On the ArsR family transcriptional regulator of Thermotomaculum hydrothermale, the surface covered by the binder is built from helices and their adjoining loops. It offers a nonpolar patch of proline, leucine, isoleucine and tyrosine, together with a glutamate, lysines, threonines and exposed backbone available for polar pairing. The binder is a nanobody, numbered here sequentially along its chain.

Target sequence: MYNQFIKNKVKVMSELNWIRAKEFAKIAKVFSTPLRVYIVGLLEKREYSVGELAETLGIKMPTLSKHLSILRDEGIVKVRKDAQTSYYSCECTCLSTFHSCAISIAKKSLEERKKISEI

Starting nanobody: QVQLQESGGGLVQAGGSLRLSCAASGSSYKPIPMGWYRQAPGKQRELVAAIDRLGSANYANSVKGRFTISRDNAANTVYLQMNSLKPEDTAVYYCNVKRFNDDGYLEQYWGQGTQVTVSS

In silico complex, binder last:
């Protein structure tokens, strides 16, 4: 009885951890593309029209639409339509913490490489 | 695919001024962040100034208050106004352009460089 209860709890936790790892990997894959990281960084600050985003980023509308669709399909950004204009915003405001952590890691690694090249 | 044409370098006396230009061509993409780097003999290439599409500028500490970066989006051209030049500003100045490709990765392009020489 006791050993079977512990085994069942471990099995449930293992399945939950696998599901969480799979969902995290999907989100991380979206952010493996620098443009999408930059888009989300803009949208965390305020809402943008598609035209404003394209102008700010200096990219073609089809390219922007492709990346916005990927972000929207994963629930990272949302769109509202006002007449013939689409406006994008971020669904979650906590992504700035993730960006700060990633940047801190990158800076630390760069400083270590710079230190090595000076030897 | 993107070609950069730098101009405006030369010889100038200390305290003088120069204006560098960098025109981007060979691309149908809209203008993207542009910047200026410099490299003096025996030194590493360093950032001088950069400007984004919205006009937000960033400067190296050694040039703040003396240099001004600006851009003309219609002409795909960036400018560097260099005032109060010092002999320490002597270097080859390079234009750099960064842009996102269709897959969302950065590509960068460099100009051939223009010599700036400041005599005392």
């Amino acid at each position: 009885m006791y050993n079977q209860f512990i085994k069942n709890k471990v099995k449930v936790m293992s399945e939950l951890n696998w599901i969480r790892a799979k969902e995290f990997a999907k989100i991380a894959k979206v952010f493996s593309t620098p443009l999408r990281v930059y888009i989300v960084g803009l949208l965390e600050k305020r809402e943008y029209s598609v035209g404003e985003l394209a102008e700010t980023l200096g990219i073609k509308m089809p390219t922007l639409s492709k990346h916005l669709s990927i972000l929207r399909d994963e629930g990272i950004v949302k769109v509202r339509k006002d007449a013939q204009t689409s406006y994008y915003s971020c669904e979650c405001t906590c992504l700035s913490t993730f960006h700060s952590c990633a940047i801190s890691i990158a800076k630390k690694s760069l400083e270590e490489r710079k230190k090595i090249s000076e030897i | 695919q993107v070609q950069l044409q730098e101009s405006g370098g030369g010889l100038v006396q200390a305290g003088g001024s120069l204006r560098l230009s960098c025109a981007a061509s060979g691309s149908s993409y809209k203008p993207i962040p542009m910047g200026w780097y410099r490299q003096a003999p025996g030194k590493q290439r360093e950032l001088v100034a950069a400007i984004d599409r919205l006009g937000s500028a960033n400067y190296a500490n050694s040039v703040k208050g003396r240099f001004t970066i600006s851009r003309d989006n219609a002409a795909n051209t960036v400018y560097l106004q260099m005032n109060s030049l010092k002999p320490e500003d002597t270097a080859v100045y390079y234009c750099n352009v960064k842009r996102f490709n269709d897959d969302g990765y950065l590509e960068q392009y460099w100009g051939q460089g223009t010599q700036v020489t400041v005599s005392s």

In the starting nanobody's CDR1, Tyr29 lies against target Lys60, Lys30 pairs with target Glu55, and Ile32 rests on target Gly58. In CDR2, Arg53 also engages Glu55, and both it and Leu54 touch target Thr56. CDR3 places Phe100 on the nonpolar patch, while Asp102 hydrogen bonds to target Thr63 and Asp103 forms a salt bridge with target Lys66.

All structures and effects described here are computed predictions, and real binding may differ. Each design is made from, and compared with, the best one so far, called the template.

The first design changes serine 28 to glycine, proline 31 to asparagine and glycine 104 to leucine, and predicted affinity decreases. Neither CDR1 residue has a steady partner in the template, whereas the backbone of Gly104 hydrogen bonds to that of target Leu35. Leucine may crowd this close approach, or CDR1 may become too flexible, but there is no reliable model of the new complex to tell which.

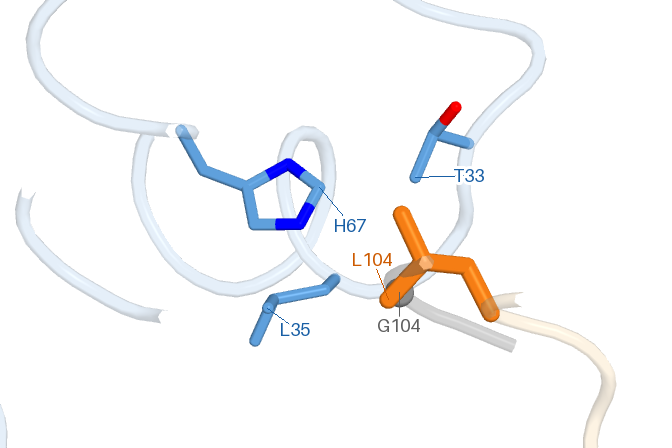
Glycine 104 to leucine, overlaid on the template's pose near target Thr33, Leu35 and His67, with the old residue gray, the new one orange and the target blue. Here and below, any dashes link polar atoms that lie close in one sampled model; the description keeps to bonds found in a majority of the models.

Changing leucine 54 to phenylalanine and asparagine 101 to tyrosine is predicted to impair binding. In the template, Leu54 rests on target Thr56 and Asn101 grazes target Thr63. Aromatic rings may be too bulky at one or both sites, although their contacts cannot be assigned with confidence.

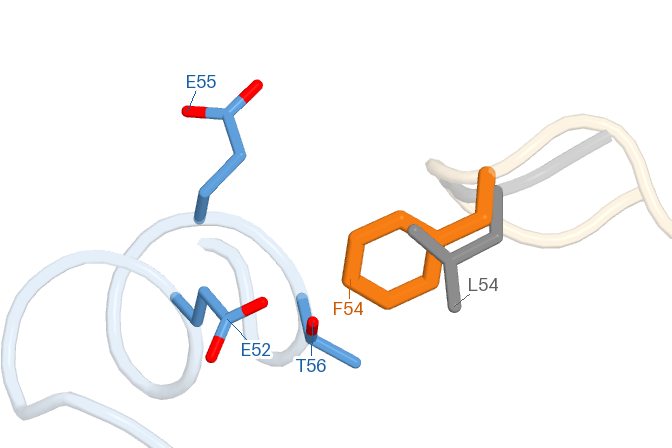
Leucine 54 to phenylalanine, overlaid on the template's pose beside target Glu52, Glu55 and Thr56.

With proline 33 to isoleucine and tyrosine 105 to aspartate, predicted affinity increases. Ile33 just reaches target Ile119, and Asp105 keeps only a trace of the tyrosine's packing against target Pro34. The clearer gains lie elsewhere: binder Tyr29 now meets target Ile59, and binder Ile32 meets target Tyr38. Removing the proline may let CDR1 settle closer, though the two substitutions cannot be separated. This design becomes the template.

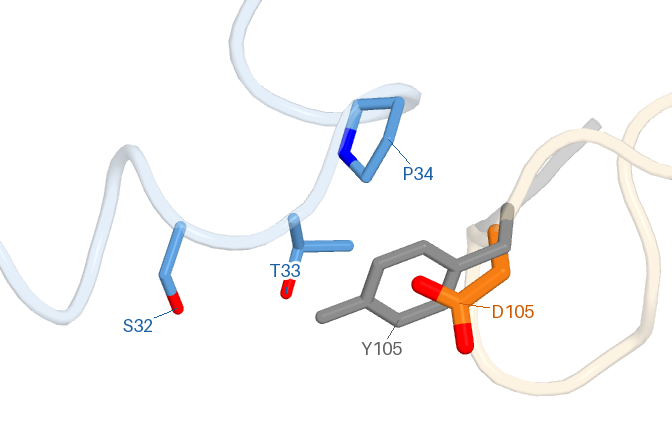
Tyrosine 105 to aspartate, with target Ser32, Thr33 and Pro34.

A design combining tyrosine 29 to histidine, phenylalanine 100 to valine and glycine 104 to threonine is a far poorer predicted binder. Its placement on the target is uncertain. In the template, Tyr29 covers target Ile59 and Lys60, and the Phe100 ring spans target Pro34, Leu35 and Tyr38. Valine is probably too short to replace that ring, and a branched threonine could disturb the backbone bond to Leu35.

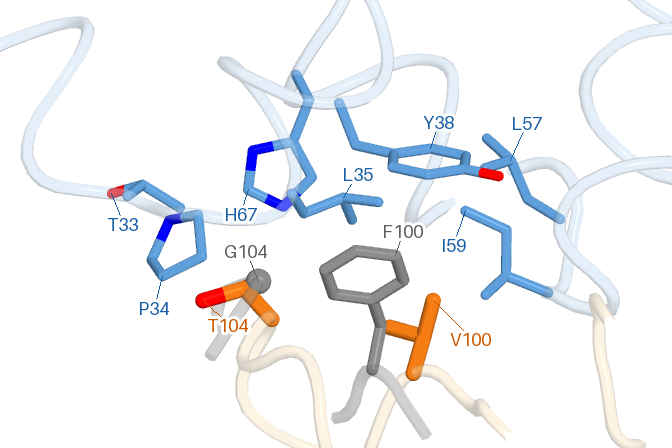
Phenylalanine 100 to valine and glycine 104 to threonine, near target Pro34, Leu35, Tyr38 and His67.

Substituting tyrosine 29 to glutamine and lysine 30 to tyrosine leaves predicted affinity about the same. Gln29 keeps contact with target Ile59 and trades packing on Lys60 for a hydrogen bond to Thr63. Tyr30 retains the lysine's bond to target Gly58, which runs from backbone to backbone and needs no particular side chain. Binder Arg53 also picks up contact with Gly58, but the template stays as it is.

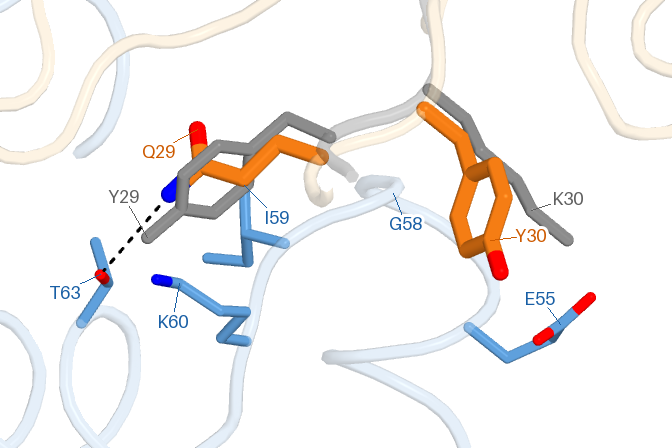
Tyrosine 29 to glutamine and lysine 30 to tyrosine, with target Glu55, Gly58, Ile59, Lys60 and Thr63.

Together, arginine 53 to glycine and phenylalanine 100 to tyrosine are predicted to weaken binding greatly. Glycine cannot supply the arginine's salt bridge to target Glu55, and tyrosine brings a polar hydroxyl to a largely nonpolar site. Either could be costly, and no dependable bound arrangement emerges.

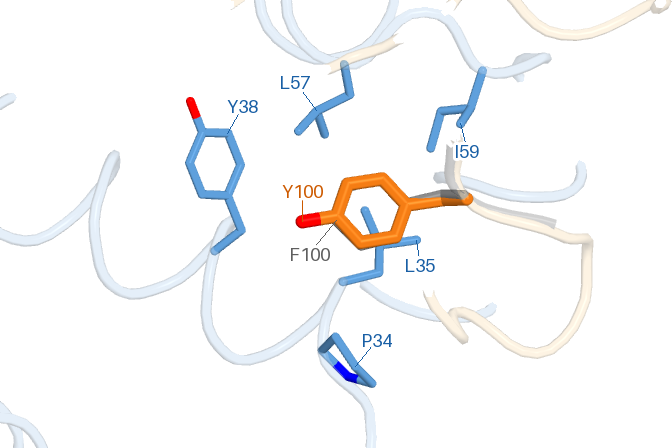
Phenylalanine 100 to tyrosine, among target Pro34, Leu35, Tyr38, Leu57 and Ile59.

The design with tyrosine 29 to histidine, isoleucine 32 to valine and aspartate 105 to glycine is expected to be a stronger binder. His29 preserves the packing on target Ile59 and Lys60, adds Thr63, and hydrogen bonds to the Lys60 backbone. A compact polar ring seems suited to this mixed surface, which suggests that the earlier loss with histidine arose from its companion substitutions.

Val32 gives up target Tyr38 but holds Leu57, and Gly105 skims target Thr33 and Pro34. Meanwhile binder Lys30 and Arg53 close in on target Gly58, and Phe100 extends to target Ile59. All three substitutions pass into the template, with their separate shares unknown.

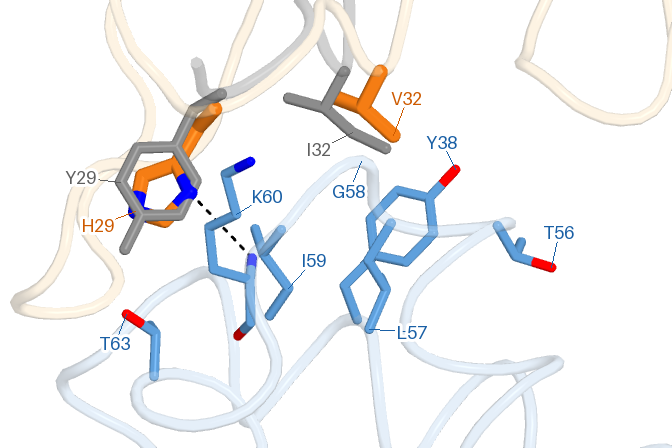
Tyrosine 29 to histidine and isoleucine 32 to valine, with target Tyr38, Leu57, Ile59, Lys60 and Thr63.

Next come leucine 54 to tyrosine, aspartate 102 to leucine and glycine 104 to asparagine, and predicted affinity decreases sharply. The template's Asp102 hydrogen bonds to target Thr63, which a leucine side chain cannot do, and its backbone bonds to target His67. Asparagine adds bulk where Gly104 approaches target Leu35, as tyrosine does beside target Thr56. These are plausible causes only, since the design cannot be placed reliably.

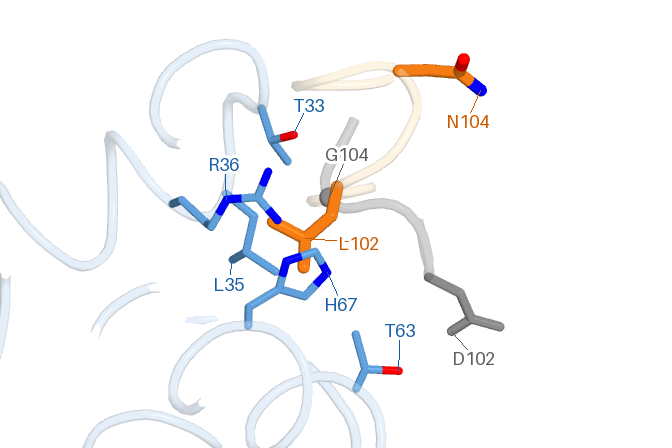
Aspartate 102 to leucine and glycine 104 to asparagine, overlaid on the template's pose near target Leu35, Arg36, Thr63 and His67.

Changing serine 28 to asparagine, histidine 29 to arginine and arginine 53 to lysine gives a much poorer predicted binder. Lys53 keeps the salt bridge and hydrogen bond to target Glu55 but no longer touches Gly58. Arg29 merely brushes target Gly58 in place of the histidine's contacts, and Asn28 has no steady partner. Binder Lys30 loses its hold on Gly58 and Phe100 leaves target Ile59, although Val32 gains target Tyr38. Conserving the charge pair appears insufficient when the fit around this target loop is lost.

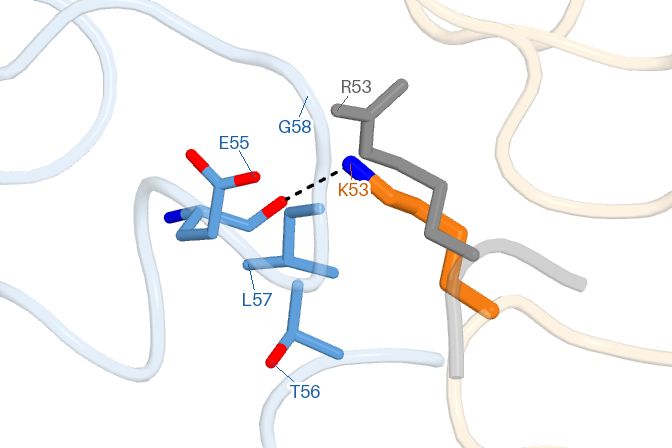
Arginine 53 to lysine, beside target Glu55, Thr56, Leu57 and Gly58.

The combination of phenylalanine 100 to alanine, aspartate 102 to isoleucine and glycine 105 to aspartate is predicted to impair binding severely. No trustworthy complex is obtained, but alanine would leave much of the nonpolar patch uncovered, and isoleucine offers no polar group to target Thr63. Aspartate at 105 is present in an earlier template, making it the less likely cause.

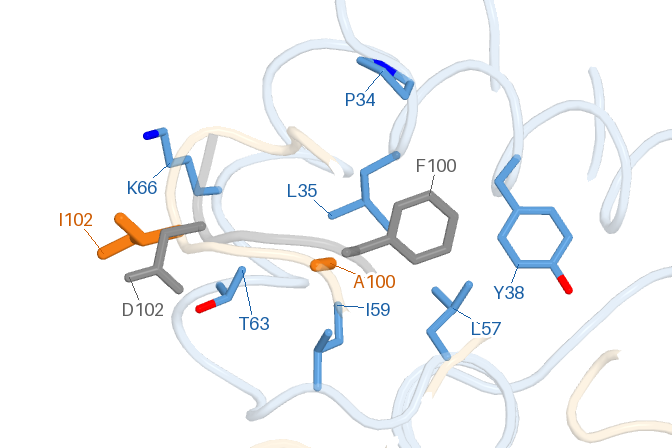
Phenylalanine 100 to alanine and aspartate 102 to isoleucine, with target Pro34, Leu35, Tyr38, Thr63 and Lys66.

Serine 28 to glutamate, paired with arginine 99 to isoleucine, is predicted to improve binding. Where the serine only grazes target Lys60, the longer glutamate lies against it. Their opposite charges may help, although no salt bridge is seen. Neither residue at binder position 99 makes steady contact, so any contribution from it is presumably indirect. Both substitutions join the template.

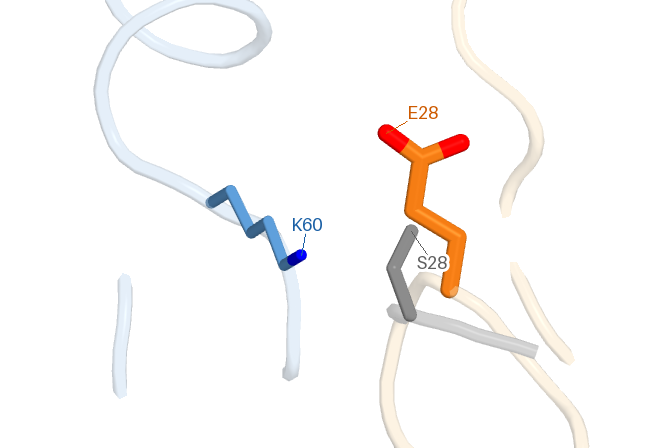
Serine 28 to glutamate, beside target Lys60.

With glutamate 28 to serine, arginine 53 to tyrosine and phenylalanine 100 to tyrosine, the nanobody is expected to be a much weaker binder. Tyr53 still touches target Glu55 but loses the salt bridge, the hydrogen bond and the packing from Thr56 to Gly58. Tyr100 keeps target Pro34, Leu35 and Ile59 while losing Tyr38 and Leu57, perhaps shifting to accommodate its hydroxyl. A backbone hydrogen bond from Ser28 to target Lys60 does not make up the difference.

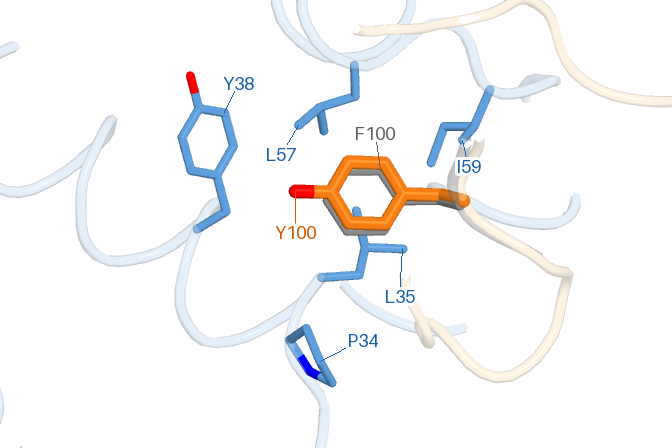
Phenylalanine 100 to tyrosine, shown with target Pro34, Leu35, Tyr38, Leu57 and Ile59.

Isoleucine 33 to valine with leucine 54 to glutamate makes little difference to predicted binding. Ile33 rests on target Tyr38 in the current template, and the shorter valine loses that contact. Glu54 lies on target Thr56 as leucine does, probably through its methylene groups. Neither substitution is kept.

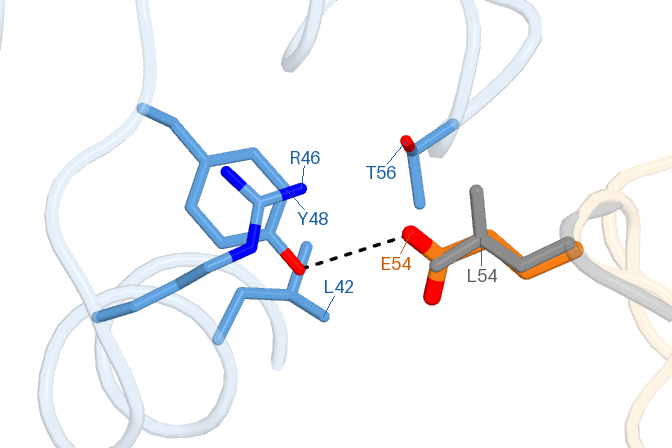
Leucine 54 to glutamate, near target Leu42, Arg46, Tyr48 and Thr56.

When arginine 53 to lysine is combined with phenylalanine 100 to leucine, predicted affinity decreases steeply. Both are conservative substitutions, yet the binding geometry becomes uncertain. The template's Arg53 runs along target Glu55 to Gly58, and Phe100 covers target Pro34, Leu35, Tyr38, Leu57 and Ile59. Their broad, flat groups may provide a fit that charge and hydrophobicity alone cannot.

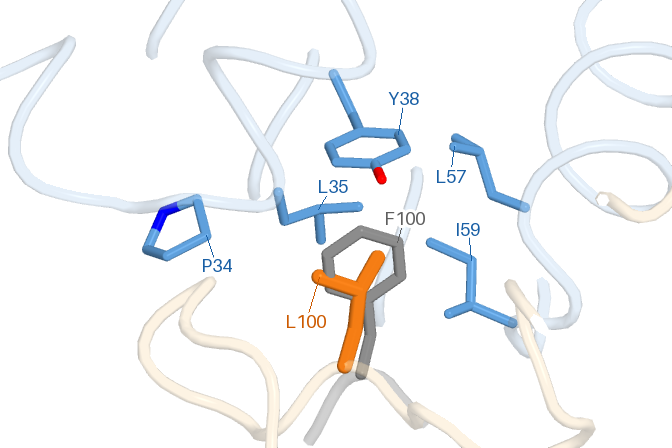
Phenylalanine 100 to leucine, overlaid on the template's pose among target Pro34, Leu35, Tyr38, Leu57 and Ile59.

A design carrying leucine 54 to glutamate and aspartate 103 to lysine is expected to bind about as well as the template. Glu54 again rests on target Thr56. Lys103 forfeits the salt bridge to target Lys66 and only brushes Thr33 and His67 of the target, while binder Asp102 loses its backbone bond to Lys66. These links seem to contribute little, as is common for charge pairs exposed to water. The template is unchanged.

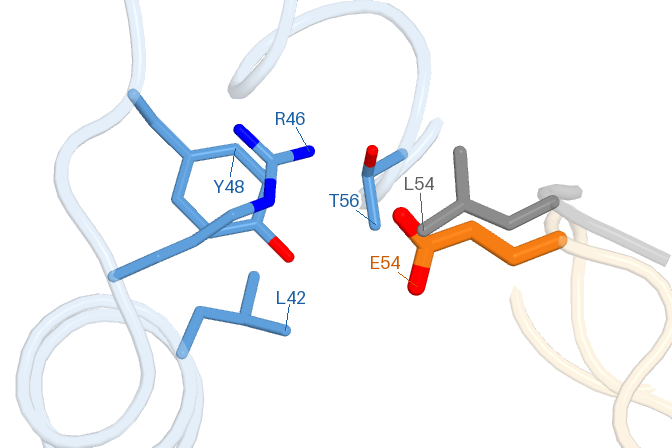
Leucine 54 to glutamate, shown with target Leu42, Arg46, Tyr48 and Thr56.

Substituting histidine 29 to serine and arginine 53 to leucine is predicted to weaken binding substantially. Ser29 makes only glancing contact with target Gly58 and Ile59 and lacks the bond to the Lys60 backbone. Leu53 retains target Thr56 and Leu57 but loses Glu55 and Gly58, and binder Lys30 no longer packs against Gly58. A new salt bridge from binder Glu28 to target Lys60 does not compensate.

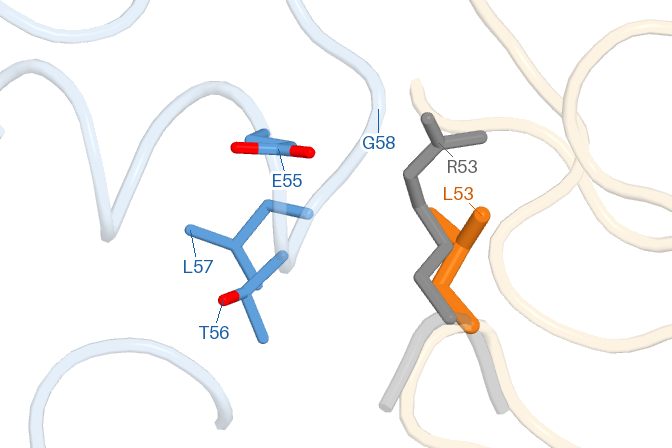
Arginine 53 to leucine, beside target Glu55, Thr56, Leu57 and Gly58.

The best design overall is therefore the template carrying Glu28, His29, Val32, Ile33, Ile99 and Gly105. It is a far better predicted binder than the starting nanobody, and its interface is modelled with moderate confidence.

Final nanobody: QVQLQESGGGLVQAGGSLRLSCAASGSEHKPVIMGWYRQAPGKQRELVAAIDRLGSANYANSVKGRFTISRDNAANTVYLQMNSLKPEDTAVYYCNVKIFNDDGGLEQYWGQGTQVTVSS

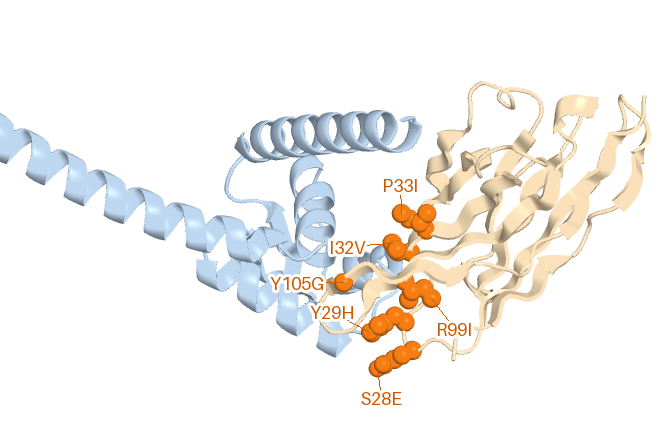
The final complex, with the target pale blue, the binder pale orange and side chains that differ from the start as orange spheres.

Against this target, the predictions favor a binder with phenylalanine at 100 over the nonpolar patch and arginine at 53 paired with target Glu55. They also favor a CDR1 that follows the target loop from Gly58 to Lys60, with histidine at 29, a backbone hydrogen bond from position 30 and possibly glutamate at 28. In CDR3, aspartate at 102 for target Thr63 and glycine at 104 beside target Leu35 appear worth keeping. Because substitutions always come in groups, each of these preferences is an inference.

There seems to be latitude in the binder's side chains at 30, 103 and 105, and position 54 accepts leucine or glutamate. The changes to avoid are those found only in poorer predicted binders, chiefly an aromatic ring at 54, serine or arginine at 29, a nonpolar residue at 102, an added side chain at 104, and replacement of Arg53 or Phe100, even by a close chemical relative.